# Substitutions in a minibinder against a GreA/GreB C-terminal domain protein

The binder covers a largely nonpolar surface of leucine, proline, methionine and tyrosine side chains, bordered by polar and charged groups. This surface belongs to a Bacteroidota protein containing the C-terminal domain of the GreA/GreB transcription elongation factors. None of the binders was made or assayed, and all structures and binding effects are computed.

Target sequence: MKPIITRTDYDTLRNTIMFLPPMQKTKEVQLLFEELQSGDLISDSEIKPDVIRLNSYFEVEDEKTKKVLGYTITLPNDANLQEKKISVLSPLGIALIGFSEGMLVDCALPAGNKKLKILKVEN

Starting binder, 86 residues: GLLKTTEYLIENEDGVKLLVVVDIYDDPESGKYVAVASVRLVDDPESEVRFGVSKETQEEAKEAAFFLALIDFDDFEVLYVYENDN

The two are predicted to dock like this:
């Protein structure tokens, strides 16, 4: 399953990753960037509104527990936990960027692997 | 350079244990502090996930890293905290 990303977001993420402090260039960030390079790049006008991208609000459901989480995915500098804005480079952000409503995504989260169903995306 | 390391042993209601290690660095280019978290199941070192977050203060960076490490880990206790200043 390949993530979908606009050219604009891909260029923004490339620049963001390029200028990260070296200690933040983890293997997880590198794997995300490689995955995005292999994914489908599309124009801003062609991307469907159900795809999680930079500045999307999303809701996901843990398939097993049925617990729902809702956050807005942002660039690292715009993250603000009180506003429920998480970095695209956080573990949850890395797992979900580029996937769409209705998908069941296997996520390597810190508490263990989970299957998260994307319930809602607002762009 | 590395300024501080904080290690947390965390356990939830189901007995799942996580080891969270947060390293704090200064970043002279931005003037901010970077927390790099390493999170794993105690019993499975290959489960390790690492990520970073930058904030204006060391405490903000550490708190943000801790929250994000446990974003999907409910009803937990901190069993142990060890902190080492470098």
């Amino acid at each position: 399953m390949k993530p979908i990303i606009t050219r604009t977001d891909y260029d923004t993420l490339r620049n963001t990753i390029m200028f990260l402090p070296p200690m933040q260039k983890t293997k997880e960030v590198q794997l995300l960037f490689e995955e995005l390079q292999s994914g489908d790049l599309i124009s801003d006008s062609e991307i469907k509104p159900d795809v999680i991208r930079l500045n999307s609000y999303f809701e996901v459901e843990d398939e097993k527990t049925k617990k729902v989480l809702g956050y807005t995915i942002t660039l690292p500098n715009d993250a603000n936990l009180q506003e429920k804005k998480i970095s695209v480079l956080s573990p949850l952000g890395i797992a979900l960027i580029g996937f769409s409503e209705g998908m069941l995504v296997d996520c390597a989260l810190p508490a263990g692997n989970k299957k998260l169903k994307i319930l809602k995306v607002e762009n | 350079g590395l300024l501080k390391t904080t290690e947390y042993l965390i356990e939830n209601e189901d007995g799942v244990k996580l080891l969270v290690v947060v390293d704090i660095y200064d970043d002279p280019e931005s003037g901010k502090y970077v927390a790099v978290a390493s999170v794993r199941l105690v019993d499975d070192p290959e489960s390790e996930v690492r990520f970073g977050v930058s904030k204006e203060t060391q405490e903000e960076a550490k708190e943000a890293a801790f929250f994000l490490a446990l974003i999907d880990f409910d009803d937990f206790e901190v069993l142990y905290v060890y902190e080492n200043d470098n």

In the starting model, binder Y25, V34 and V36 gather around target M23. The binder's fourth strand runs past target Q24, T26, E28, P91 and P110, and its helix lies against target L81 and Y71. In the following loop, binder D72 and D74 form salt bridges with target K114 and K67, respectively. Each trial modifies the best design so far, called the working design, and is compared with it.

## 1. V53I

Binder V53, in the fourth strand, grazes target Q24. Set against the working design, the V53I variant is predicted to be a much weaker binder. No reliable complex emerges, and the substitution is dropped. An extra methylene group may be hard to accommodate in this starting arrangement, but the faint original contact does not explain so large a loss.

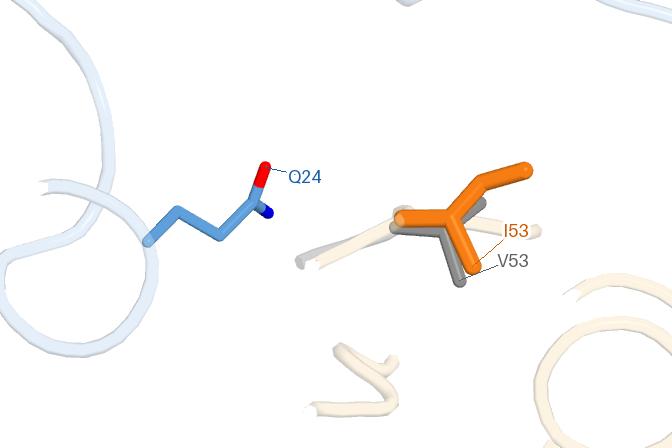
V53I beside target Q24, with the old side chain in gray, the new one in orange and target residues in blue. Dashes in these pictures mark polar contacts in a single prediction; only those that persist from model to model count as bonds in the text.

## 2. E48D/I71L

Binder E48 is a loop residue in marginal contact with target E28, and I71 rests against target Y71 from the helix. The E48D/I71L variant probably binds less strongly, according to the prediction. Its placement on the target is uncertain, and neither change is kept. One substitution shortens an acidic side chain and the other moves a hydrophobic branch point. Either could disturb the fit, and their effects cannot be separated.

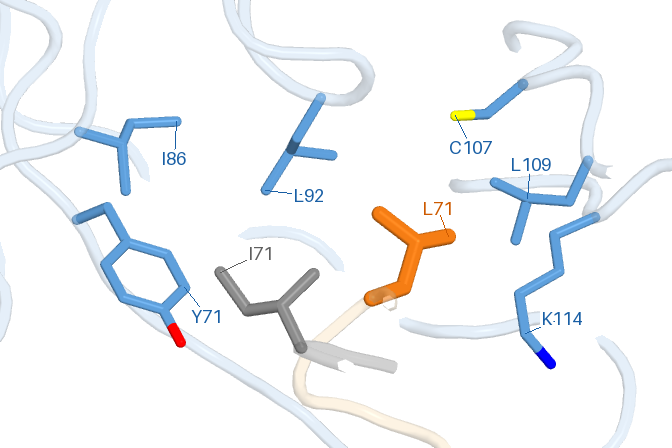
I71L among target Y71, I86, L92, C107, L109 and K114.

## 3. F51Q/D72Y

Binder F51, in the fourth strand, lies against target P91. D72 contacts target L109 and K114, holding the lysine through a salt bridge and a backbone hydrogen bond. The predicted result for F51Q/D72Y is a large regression from the working design. The pair yields no dependable binding geometry and is discarded. Glutamine may be a poor replacement for an aromatic ring against proline, and tyrosine may be awkwardly bulky at 72, but neither possibility is isolated.

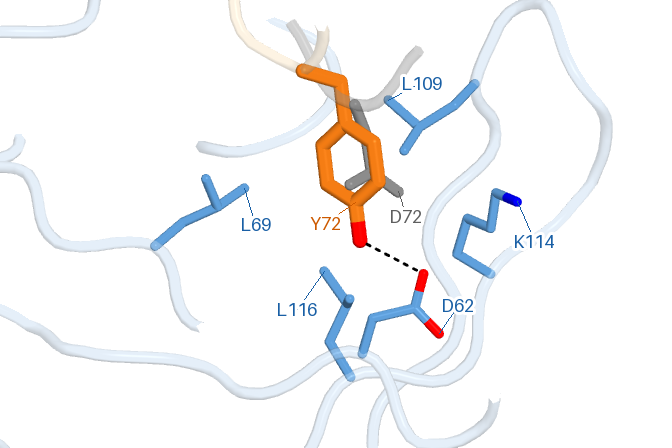
D72Y near target D62, L69, L109, K114 and L116.

## 4. I71M/F73Y

Binder I71 contacts target Y71, and F73, in the loop after the helix, contacts target A111. Carrying I71M/F73Y, the binder is severely impaired in predicted binding. The model cannot position it with confidence, so the starting design stands. Methionine adds length and flexibility, and tyrosine adds a hydroxyl that needs a partner or access to water. Which of these matters is unresolved.

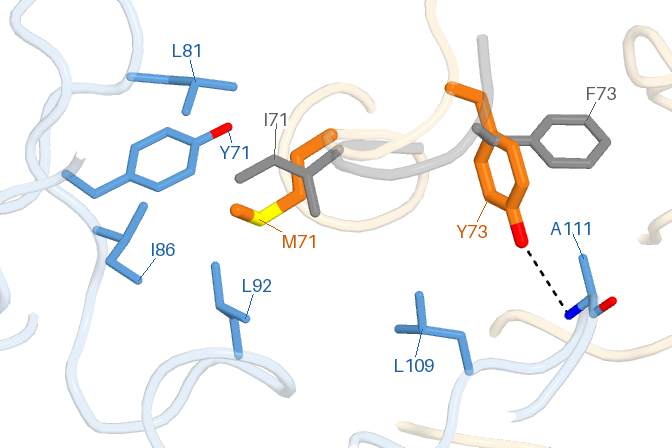
I71M/F73Y with target Y71, L81, I86, L92, L109 and A111.

## 5. F67Y

Binder F67 projects from the helix onto target L81. With F67Y in place, the binder is expected to bind the target far worse. No trustworthy pose is obtained, and phenylalanine is retained. Because the only difference is a hydroxyl, a reasonable inference is that the tip of the ring sits somewhere too tight or too nonpolar for it.

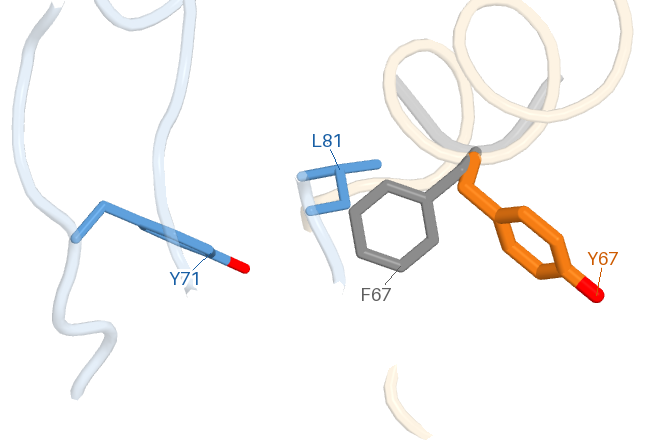
F67Y next to target Y71 and L81.

## 6. V34I

Binder V34, in the third strand, touches target P21, M23 and Q24. Relative to the working design, the V34I variant is a stronger predicted binder. Isoleucine meets the same residues, so the gain probably reflects fuller packing of an existing contact. It preserves the β-branching that suits a strand while offering more nonpolar surface to the proline and methionine. V34I is carried forward.

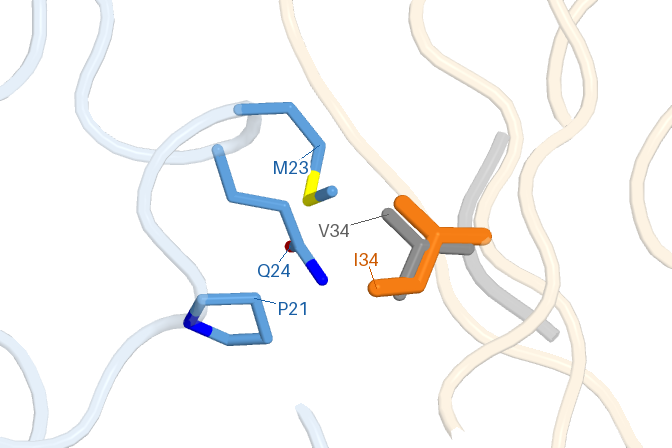
V34I against target P21, M23 and Q24.

## 7. A69L

Binder A69, in the helix, only brushes target P110. The modelling indicates that the A69L variant probably binds more strongly. The leucine reaches target P91, and the surrounding interface rearranges. Binder L41 and S47 now contact target P110, and binder D14 forms a salt bridge with target K64.

Some interactions disappear: binder L18 leaves target A111, R50 loses its backbone hydrogen bond to target E28, and D72 loses its salt bridge with target K114. The larger side chain may seat the binder better around the two prolines, outweighing those losses. A69L joins the working design.

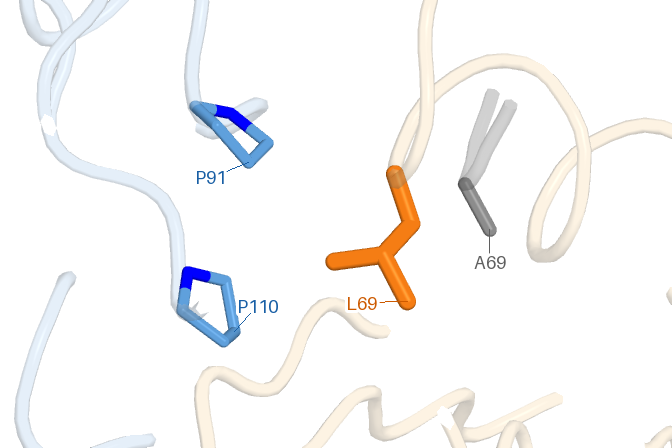
A69L beside target P91 and P110.

## 8. V53I/A64E

Binder V53 lightly touches target Q24, whereas A64, in the helix, has no persistent contact with the target. The V53I/A64E variant is a predicted improvement on the working design. I53 makes slight contacts with target Q24, P76 and A79. E64 lies against target N80 and L81 and forms a hydrogen bond to the L81 backbone, a reach that alanine lacks.

That bond is a plausible contributor, but A64E is not tried alone. The unfavorable prediction for V53I in trial 1 came from a design without V34I or A69L, so the isoleucine may behave differently here. Both substitutions are kept.

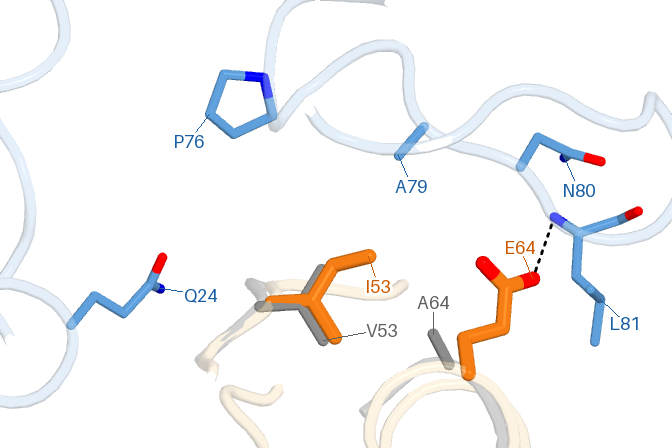
V53I/A64E with target Q24, P76, A79, N80 and L81.

## 9. F51N

In the working design, binder F51 now spans target S87, L89, S90 and P91. With F51N, the binder is greatly impaired in computed binding. Of these partners, asparagine retains only P91, and binder S54 loses its hydrogen bond to target Q24. Salt bridges also shift: binder D72 regains target K114, while D74 moves from K114 to target K67.

A small polar amide probably cannot replace the broad nonpolar face of the ring, and the rearranged charge pairs do not appear to compensate. F51 stays.

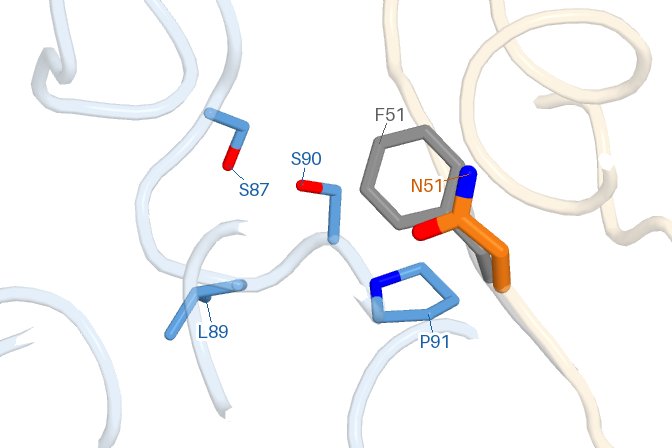
F51N against target S87, L89, S90 and P91.

## 10. S54T

Binder S54, in the fourth strand, forms a hydrogen bond with target Q24. With S54T in place, the binder is expected to bind about as well as before. Threonine preserves the hydroxyl and the bond, and its added methyl group seems neither to help nor to interfere. The working design keeps serine.

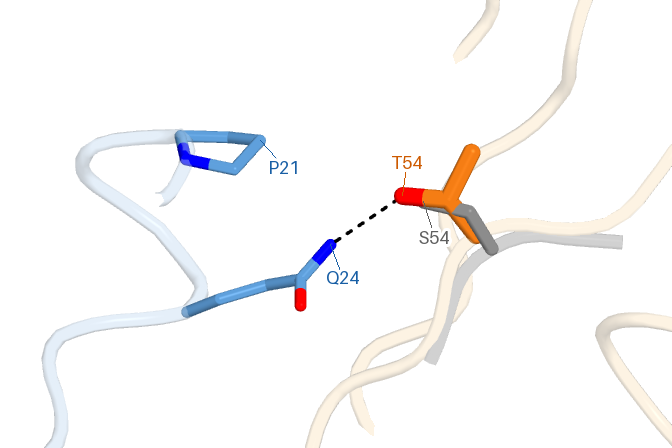
S54T near target P21 and Q24.

## 11. L18P/I71T

Binder L18, in the second strand, now has only a glancing contact with target P110, and I71 rests on target L92. Against the working design, the L18P/I71T variant is a roughly equivalent binder in the prediction. P18 has no stable target contact, T71 just reaches target L92 and L109, and binder S47 comes away from target P110.

Proline usually disrupts strands and threonine is less hydrophobic than isoleucine, so the contacts do not readily explain this tolerance. Neither substitution is adopted.

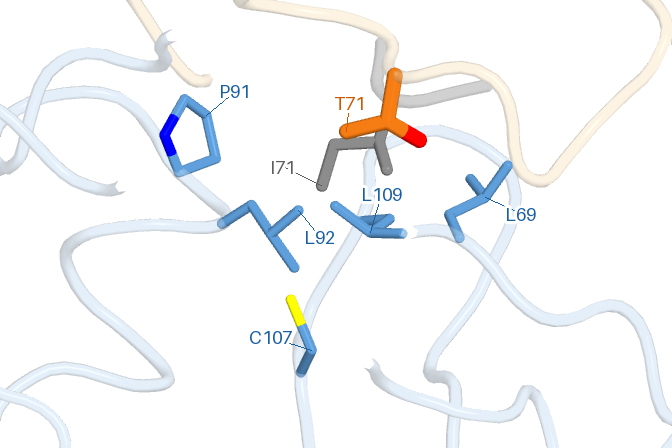
I71T among target L69, P91, L92, C107 and L109.

## 12. F51Y/E64Y

Binder F51 covers target S87, L89, S90 and P91. E64 contacts target N80 and L81, with a hydrogen bond to the L81 backbone. The F51Y/E64Y variant probably binds much less strongly, as modelled. Y51 loses S87, while Y64 preserves the glutamate's interactions and adds a hydrogen bond to target Q82. Elsewhere, binder D74 gains a salt bridge with target K67, E48 loses a backbone hydrogen bond to target K27, and F73 leaves target V60 and D62.

Every variant with a more polar residue at 51 fares badly in the predictions, which casts suspicion on the new hydroxyl there. A cost from Y64 cannot be excluded, however. The pair is discarded.

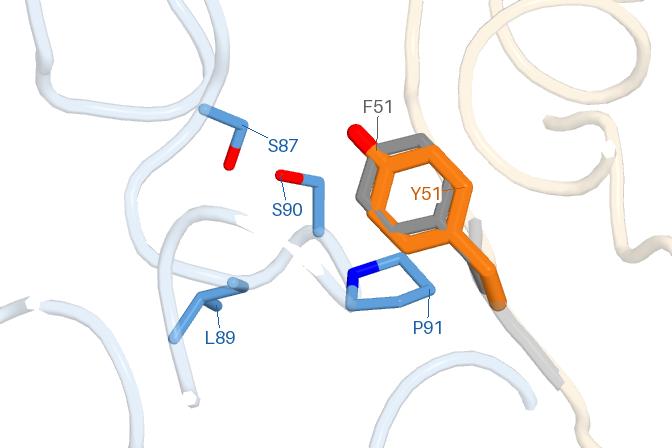
F51Y against target S87, L89, S90 and P91.

## 13. D72L/F73H

At this stage, binder D72 only skims target K67, L69 and Y71. Its neighbor F73 lies against target V60, D62, L69, L92, K114 and L116. Carrying D72L/F73H, the binder is improved in predicted binding. The two positions effectively exchange roles: L72 settles among target L92, C107, L109 and L116, while H73 has only light contact with target L109 and P110.

Binder L68 gains contacts with target L81 and S90, and I71 reaches target L69. E64 loses its contact with target N80 and its hydrogen bond to the L81 backbone. Leucine suits this hydrophobic pocket far better than aspartate would, and the shift may bring the helix closer, although the histidine could also contribute. Both substitutions are carried forward.

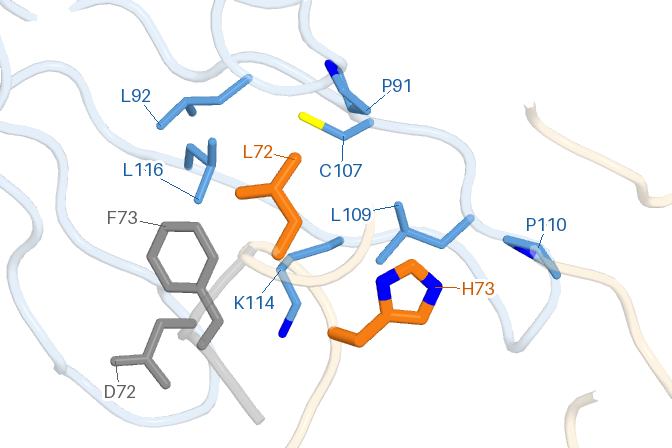
D72L/F73H, with the old binder laid onto the new pose, near target P91, L92, C107, L109, P110, K114 and L116.

## 14. S47T

Binder S47, in a loop, sits against target P110. With S47T in place, the binder is predicted to bind the target about the same. Threonine maintains the proline contact without finding another partner, which suggests that either small side chain suffices. Serine is retained.

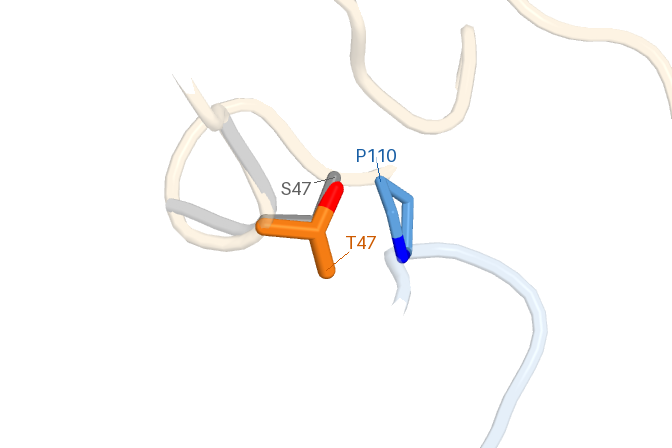
S47T beside target P110.

## 15. L72M

Binder L72 occupies the pocket formed by target L92, C107, L109 and L116. Compared with the working design, the L72M variant is an approximately equal binder by prediction. Methionine keeps those contacts and extends to target P91, while binder I71 loses target L69. The pocket appears to accept either hydrophobic side chain, with the extra reach bringing no net benefit. L72 stays.

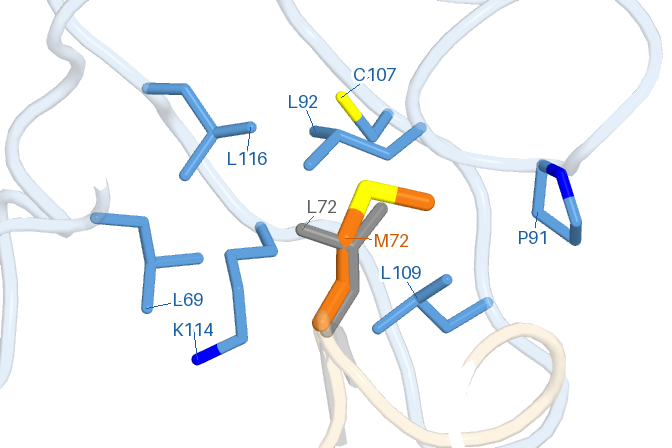
L72M among target L69, P91, L92, C107, L109, K114 and L116.

## 16. K55F

Binder K55, in the fourth strand, forms a hydrogen bond with the backbone of target A79. On the computed evidence, the K55F variant probably binds less strongly. Phenylalanine finds no lasting target contact, binder F51 loses target S87, and L68 loses target S90. The ring cannot replace lysine as a hydrogen-bond donor, and removing this polar anchor may loosen the neighboring packing. Lysine is kept.

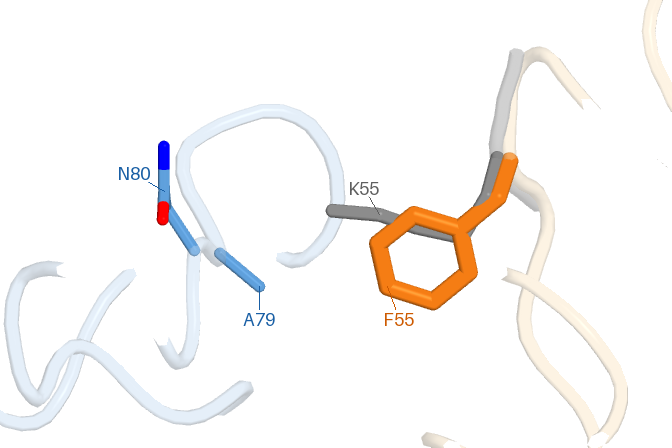
K55F near target A79 and N80.

## The final design and what the target favors

The best design overall comes from trial 13 and carries V34I/V53I/A64E/A69L/D72L/F73H. It is predicted to bind far better than the starting design, and its interface is modelled with confidence.

Final binder: GLLKTTEYLIENEDGVKLLVVVDIYDDPESGKYIAVASVRLVDDPESEVRFGISKETQEEAKEEAFFLLLILHDDFEVLYVYENDN

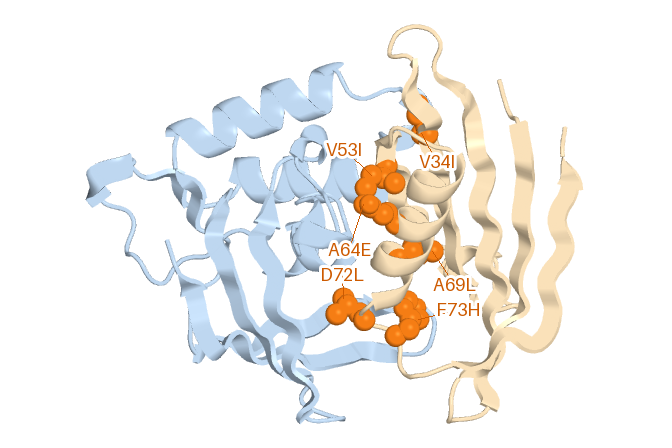
The final complex, with the target in pale blue, the binder in pale orange and side chains that differ from the start as orange spheres.

The predictions favor nonpolar coverage of several target patches. Binder Y25, I34 and V36 surround target M23, with isoleucine preferred to valine at 34. Phenylalanine at 51 covers target S87 and L89 through P91, while binder L41, S47 and V49 meet target P110. Binder E64, F67 and L68 lie against target L81, and I71 contacts target L69, Y71 and L92. Leucine or methionine at 72, modelled alongside H73, fills the pocket of target L92, C107, L109 and L116. Leucine is also favored over alanine at binder position 69, although it is not among the main contacts of the final complex.

Around these patches, the models favor polar groups with defined partners: serine or threonine at 54 for target Q24, and lysine at 55 for the target A79 backbone. Binder D14 pairs with target K64, and D74 with target K64 and K114, despite lying near the like charge of target D62.

The predictions argue against polar replacements at binder position 51, tyrosine at 67 and phenylalanine at 55. They also suggest that an added hydrogen bond or salt bridge need not offset poorer packing, and that a substitution such as V53I should be judged in the design that will carry it.